The target is an HNH nuclease domain-containing protein from Cupriavidus taiwanensis.

Target sequence: MSSQKFSAAQREAIYKAHNGKCVYTRQLLDLASFHIDHVVPEELADDQTALEEVKRKLNLDEKFDLFGYANLLLATPGANMQKGSRVFNPDDCRFYLGIAEAKKPDVLGHLRVIAS

Starting nanobody, numbered sequentially along the chain: QVQLVESGGGLVQPGGSLRLSCAASGSTFGISMTGWYRQAPGKQRELVAHIFSSGGTNYADSVKGRFTISRDNAKNTVYLQMNSLKPEDTAVYYCNEIRVEPDDDTGGYREVEDSWGQGTQVTVSS

Modelled complex:
Amino acid sequence: MSSQKFSAAQREAIYKAHNGKCVYTRQLLDLASFHIDHVVPEELADDQTALEEVKRKLNLDEKFDLFGYANLLLATPGANMQKGSRVFNPDDCRFYLGIAEAKKPDVLGHLRVIAS
Amino acid sequence: QVQLVESGGGLVQPGGSLRLSCAASGSTFGISMTGWYRQAPGKQRELVAHIFSSGGTNYADSVKGRFTISRDNAKNTVYLQMNSLKPEDTAVYYCNEIRVEPDDDTGGYREVEDSWGQGTQVTVSS
Repeated sequence: MSSQKFSAAQREAIYKAHNGKCVYTRQLLDLASFHIDHVVPEELADDQTALEEVKRKLNLDEKFDLFGYANLLLATPGANMQKGSRVFNPDDCRFYLGIAEAKKPDVLGHLRVIAS
Repeated sequence: QVQLVESGGGLVQPGGSLRLSCAASGSTFGISMTGWYRQAPGKQRELVAHIFSSGGTNYADSVKGRFTISRDNAKNTVYLQMNSLKPEDTAVYYCNEIRVEPDDDTGGYREVEDSWGQGTQVTVSS
């Protein structure tokens, strides 16, 4: 399965909303060399049973969008040191989802500015 | 309002141990992540370890198995136990916290990040 693709405008909006920082290392990232990471792994789109179990464990809304901005974070290209288990215990995952949710309005706002 | 103060650094021989403390002045609520970071001269600040308010932990590969991060909720303090210290562990060590809090103005959430402090020097040298 191919990874989710992002336009230049989407990448810039996400970068700006997250203040250009890697969520795992807190290092400032270059706009040309950052990665976008999914808190709930995107490969779960191909395993509905596993996805529903993760949503239940995390108490996620039926409207939760695996590909939405509330599931996306910035990371370094070599985020292997921060990769560990991408789906930690529920409370750890809720922290990362909370960050992404907090930034979603800013992403949308930056997209509107870029599009105008 | 929360402030974090680092302490416990010093000079130690290779193979030695130190315990760093990150004391909070005040209390936090909600979901948080407290991390220890280090910066050696001429290098960028890098993650050493972090601990979530839930108790989950992560470590940089370079310290895994040698360092342990822990939290004492009664003292509002996060510790970094550093064992089997090596010269490459020499750096200024900082603690910092990110919190996720409800934002009553928007009905959503906001990220709150503390300012970086002065840090505590760790020097591993024979």

All structures and outcomes here are computed predictions, and none has been confirmed by experiment.

## Variant 1: positions 31 and 98

Swapping I to L at both positions 31 (CDR1) and 98 (CDR3) is predicted to strengthen binding. L98 keeps its predecessor's packing against the target's R26 and F95, while position 31 loses steady contact with R94 and F95. The pose shifts, bringing binder M33 against target Y96 but breaking the hydrogen bond from binder N96 to target R26. These mixed changes leave the gain unexplained. The variant becomes the reference, the design on which further swaps are made and judged.

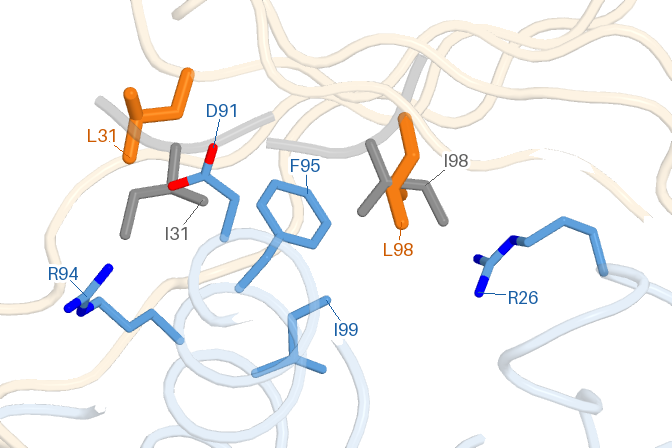
I to L at positions 31 and 98, with old side chains gray, new ones orange, and target residues including R26, R94 and F95 blue. Dashes in these pictures mark polar contacts in a single prediction; only those that persist from model to model count as bonds in the text.

## Variant 2: positions 56 and 98

With G to F at position 56 (CDR2) and L to M at position 98, predicted affinity falls. F56 rests against the target's D92, and M98 adds I99 to its partners R26 and F95. An aromatic ring may be a poor neighbor for a carboxylate, although binder T106 also loses its packing on target A102 and P105. Neither swap is kept.

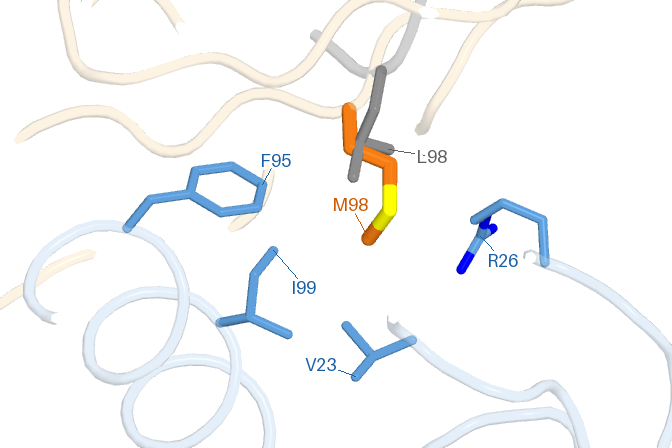
L to M at position 98, with target V23, R26, F95 and I99.

## Variant 3: positions 58 and 110

N to Y at position 58 (CDR2) and R to Y at position 110 (CDR3) give a much poorer predicted binder. N58 hydrogen-bonds to the target's D92, which Y58 only grazes, while position 110 stays marginal to target A102. The lost bond is a plausible cause, and the reference stands.

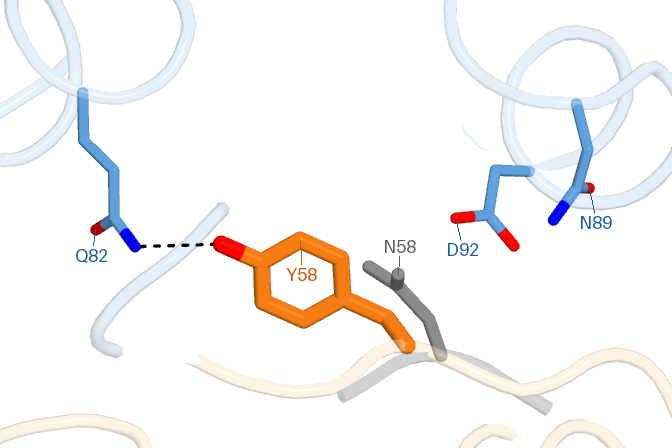
N to Y at position 58, with target Q82, N89 and D92.

## Variant 4: positions 33 and 108

M to Y at position 33 (CDR1), with G to I at position 108 (CDR3), is predicted to impair binding severely. In the reference, flexible M33 lies against the target's F95 and Y96, and G108 skims G98, E101 and A102. Either larger side chain could crowd this helix, but the variant yields no reliable structure to check.

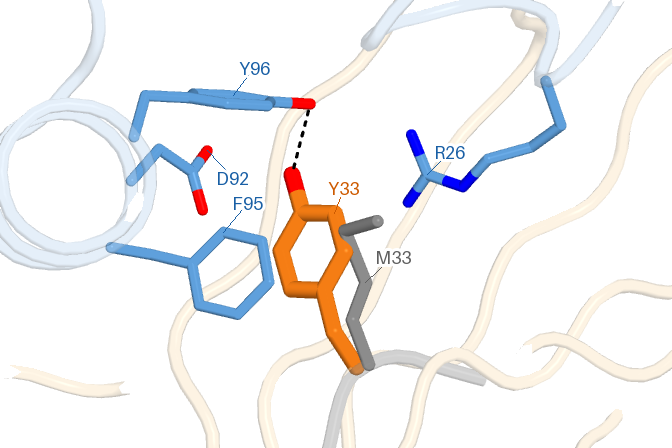
M to Y at position 33, with target R26, D92, F95 and Y96.

## Variant 5: positions 54 and 109

Predicted affinity rises with S to V at position 54 (CDR2) and Y to S at position 109 (CDR3). V54 packs against the target's D91, which serine hardly reaches. S109 gives up tyrosine's contacts with target F95, G98 and I99, including a backbone hydrogen bond. As the pose shifts, binder L98 and V100 gain target I99 and G98 respectively, and the G56 backbone hydrogen-bonds to target D92. Smaller side chains may thus take over the surface the tyrosine covered. Both swaps enter the reference.

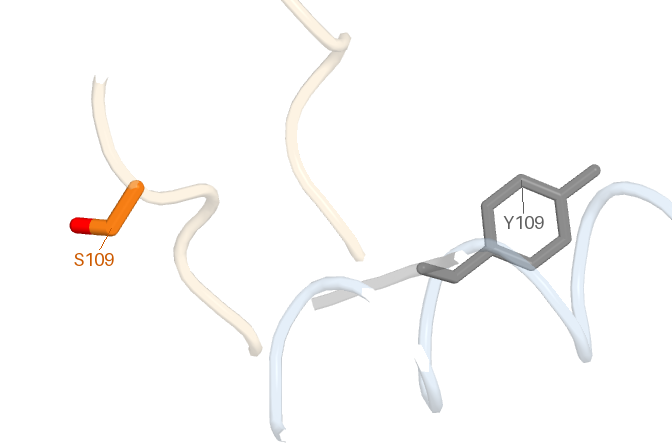
Y to S at position 109, with the old binder laid onto the new pose and no target residue near enough to draw.

## Variant 6: positions 56 and 98

G to A at position 56 and L to K at position 98 are predicted to weaken binding sharply, and no dependable pose emerges. Lysine would put a positive charge beside the target's R26 and hydrophobic F95 and I99. Alanine might disturb the backbone bond to target D92. Both swaps are dropped.

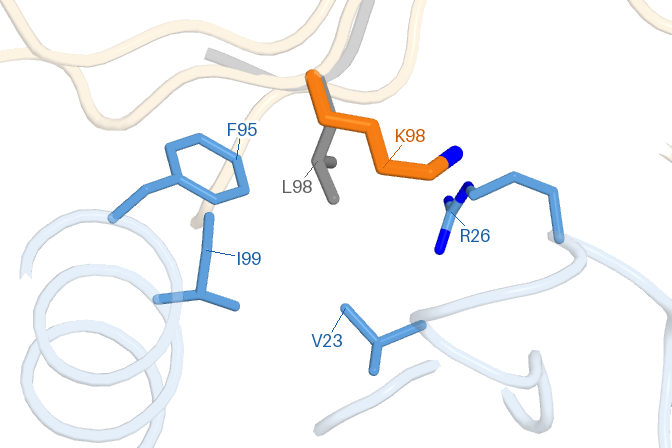
L to K at position 98, laid onto the reference pose, with target V23, R26, F95 and I99.

## Variant 7: positions 31 and 56

Combining L to F at position 31 with G to E at position 56 makes a far poorer predicted binder. L31, which now packs on the target's F95, gives way to a ring that only brushes it. E56 hydrogen-bonds to target N89, but replaces the backbone bond to D92 with a nearby like charge. Looser packing and repulsion may both contribute.

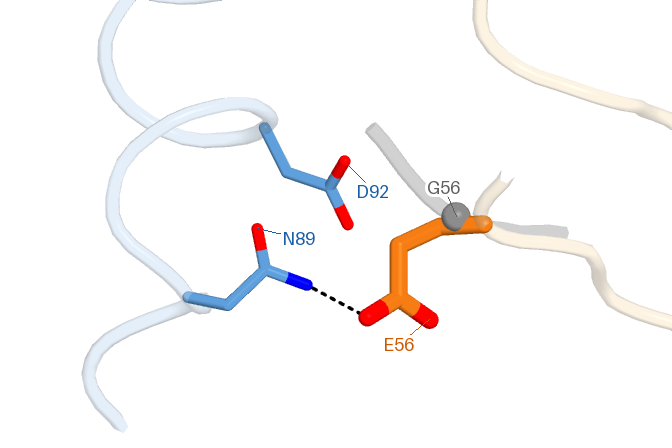
G to E at position 56, with target N89 and D92.

## Variant 8: positions 32 and 54

After S to W at position 32 (CDR1) and V to N at position 54, predicted affinity falls steeply. Tryptophan makes no more contact with the target's F95 than serine does. N54 adds a hydrogen bond to target D91, but binder G56 loses its bond to D92, possibly an unfavorable exchange.

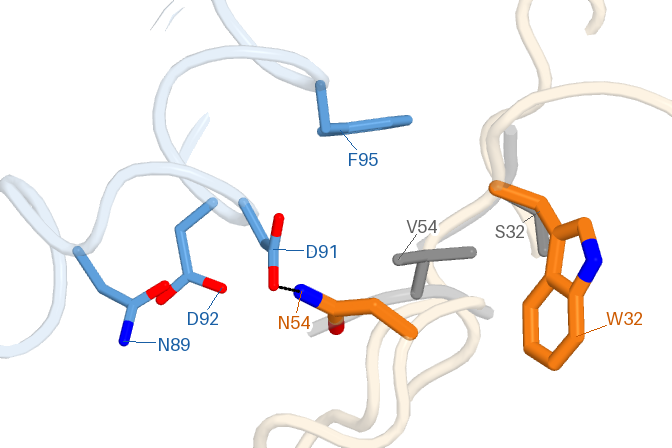
V to N at position 54 and S to W at position 32, with target N89, D91, D92 and F95.

## Variant 9: positions 32 and 96

S to A at position 32 and N to Q at position 96 (CDR3) are predicted to impair binding greatly, leaving the pose uncertain. The original residues make only glancing contact with the target's F95 and R26 respectively, so contacts do not explain the loss.

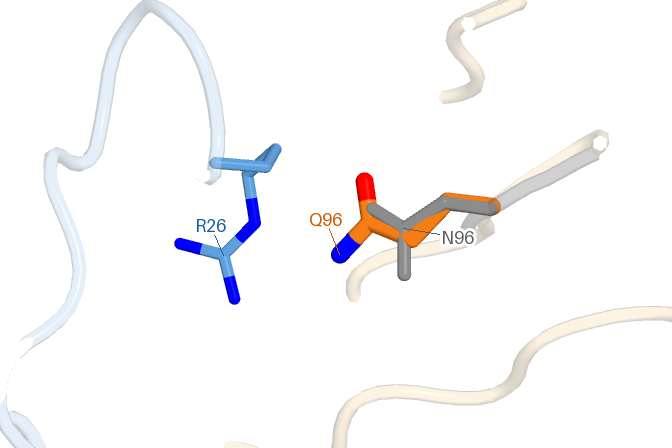
N to Q at position 96, laid onto the reference pose, with target R26.

## Variant 10: positions 52 and 103

Predicted affinity falls a long way with F to S at position 52 (CDR2) and D to F at position 103 (CDR3). F103 removes a like-charge pairing with the target's E101 and packs widely, including on L60, F64 and L97. However, S52 trades packing on target D92, F95 and Y96 for a hydrogen bond to D92, and binder D104 and D105 approach target acids. These costs may outweigh the new packing.

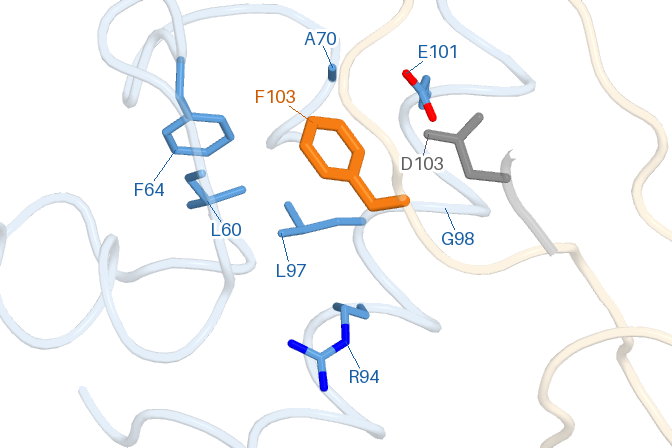
D to F at position 103, with the old binder laid onto the new pose and target residues including L60, F64 and L97.

## Variant 11: positions 32 and 96

S to H at position 32 with N to L at position 96 is predicted to weaken binding greatly. Both side chains remain peripheral, but the pose moves. Binder E111 and E113 gain salt bridges, while M33 leaves the target's Y96 and G56 loses its bond to D92. The added ion pairs apparently do not compensate.

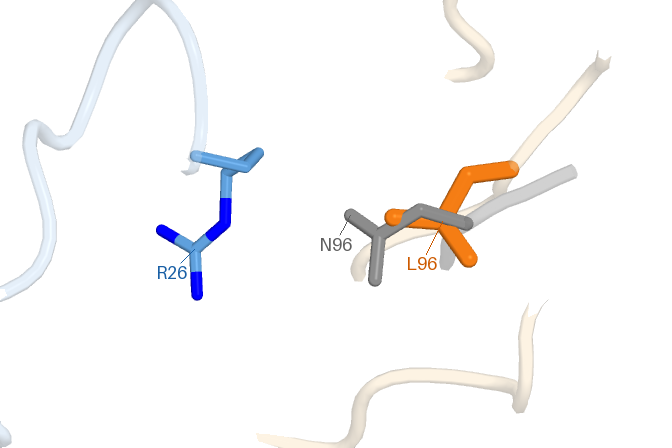
N to L at position 96, with target R26.

## Variant 12: positions 52 and 100

F to W at position 52 and V to M at position 100 (CDR3) produce a much poorer predicted binder, with no trustworthy pose. Both original residues sit against the target's F95, and V100 also meets G98 and I99. Larger side chains may not fit there.

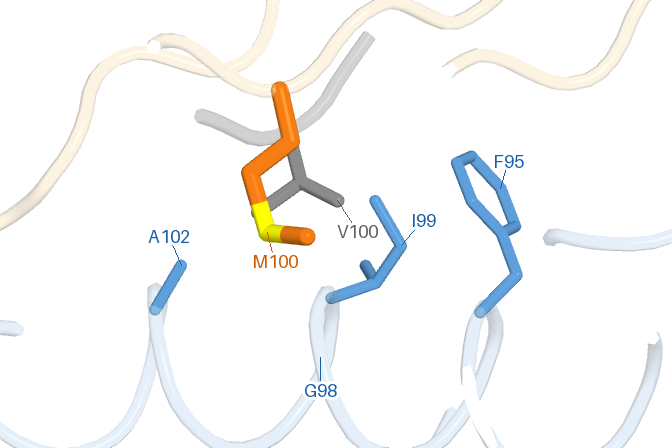
V to M at position 100, with target F95, G98, I99 and A102.

## Variant 13: positions 52 and 112

With F to L at position 52 and V to T at position 112 (CDR3), predicted affinity is essentially unchanged. L52 holds the target's D92 and F95 but not Y96, and T112 loosens valine's contact with I99 and K103. Leucine seems to preserve enough hydrophobic packing, though the reference is retained.

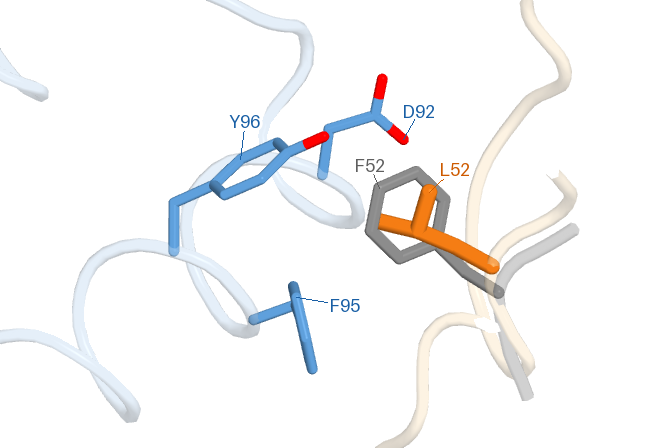
F to L at position 52, with target D92, F95 and Y96.

## Variant 14: positions 32 and 52

S to D at position 32 and F to H at position 52 are predicted to impair binding heavily. No reliable pose remains, but both swaps would raise polarity near the target's F95, which may prefer nonpolar neighbors.

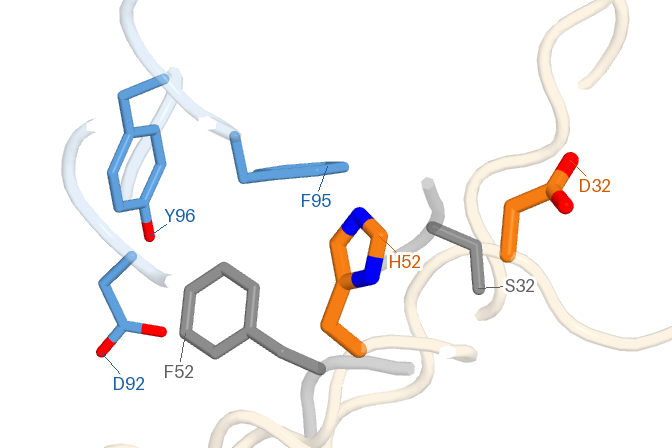
F to H at position 52 and S to D at position 32, with target D92, F95 and Y96.

## Variant 15: positions 50 and 52

For H to A at position 50 (CDR2) with F to Q at position 52, predicted affinity falls sharply. Position 50 loses its slight contact with the target's Y24 and Y96. Q52 hydrogen-bonds to Y96 but leaves F95, and binder G56 no longer bonds to target D92. Again, a polar contact seems a weak substitute for hydrophobic packing.

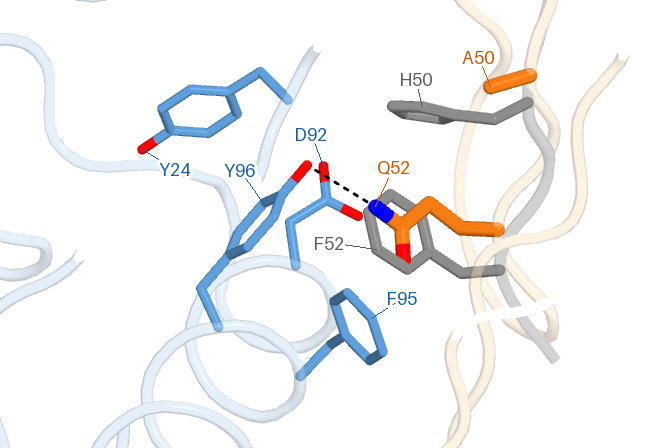
F to Q at position 52 and H to A at position 50, with target Y24, D92, F95 and Y96.

## Variant 16: positions 33 and 50

Pairing M to Y at position 33 with H to I at position 50 is predicted to weaken binding severely, and the pose is unresolved. This repeats the result of variant 4 with a different partner swap, suggesting that tyrosine fits poorly against the target's F95 and Y96.

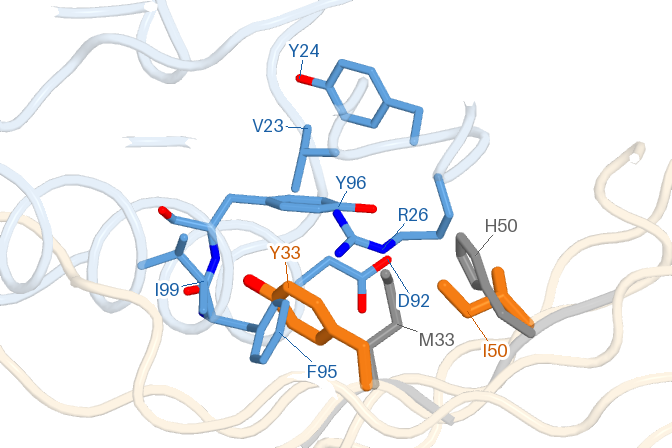
M to Y at position 33 and H to I at position 50, laid onto the reference pose, with target residues including Y24, F95 and Y96.

## Variant 17: positions 112 and 114

V to Y at position 112 and D to Y at position 114 (CDR3) give a far poorer predicted binder. The nanobody adopts a different pose, in which neither tyrosine makes steady contact. Packing on the target's I99 and K103 disappears, as do the salt bridges from D114 to target K21 and R26, which probably help anchor the loop.

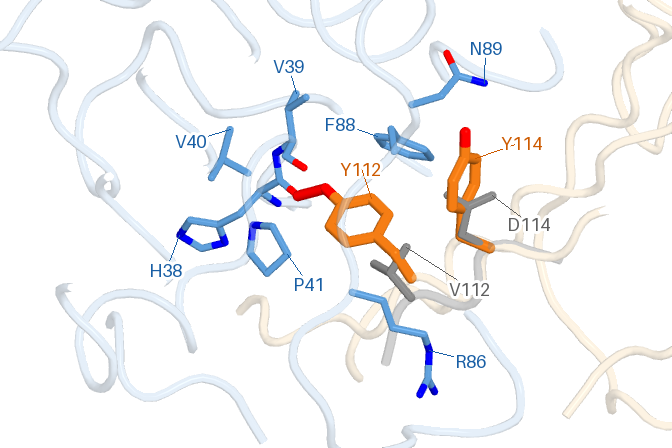
V to Y at position 112 and D to Y at position 114, with the old binder laid onto the new pose and target residues including H38, R86 and F88.

## Variant 18: positions 31 and 98

Predicted affinity falls greatly with L to V at position 31 and L to P at position 98, and the binder cannot be placed with confidence. Both swaps shorten side chains that meet the target's F95, and proline may also distort the CDR3 backbone.

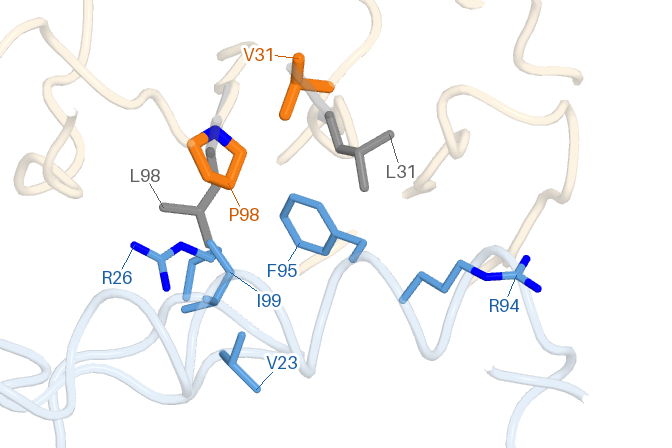
L to P at position 98 and L to V at position 31, laid onto the reference pose, with target residues including R26, F95 and I99.

## What the predictions favor

The best design is variant 5, which carries L31, V54, L98 and S109. It is a far better predicted binder than the starting nanobody, and its interface is modelled with confidence.

Final sequence: QVQLVESGGGLVQPGGSLRLSCAASGSTFGLSMTGWYRQAPGKQRELVAHIFSVGGTNYADSVKGRFTISRDNAKNTVYLQMNSLKPEDTAVYYCNELRVEPDDDTGGSREVEDSWGQGTQVTVSS

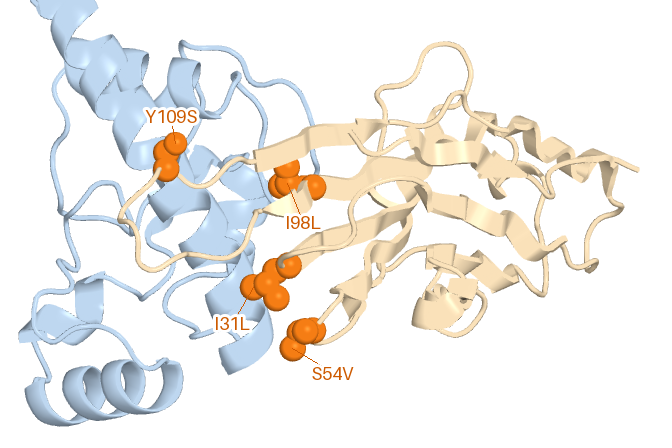
The final complex, with the target pale blue, the binder pale orange and side chains that differ from the start as orange spheres.

Because swaps come in pairs, preferences at single positions remain inferences. The predictions favor medium-sized hydrophobic side chains around the target's F95, Y96 and I99: binder L31, M33, L98, V100 and V112, with F or possibly L at position 52. Beside the target's D91 and D92, they favor V54 and a glycine at 56 whose backbone can hydrogen-bond. At the target's K21 and R26, they favor the acidic D114, with framework Y37 and W116 packing on R26. Binder R110 pairs with target E101, and the R45 backbone bonds to target Q27.

The predictions argue against polar residues at binder position 52, lysine or proline at 98, tyrosine at 33, and larger residues at 56. They also favor keeping S32, H50, N58 and N96, since every variant that alters them is a much poorer predicted binder.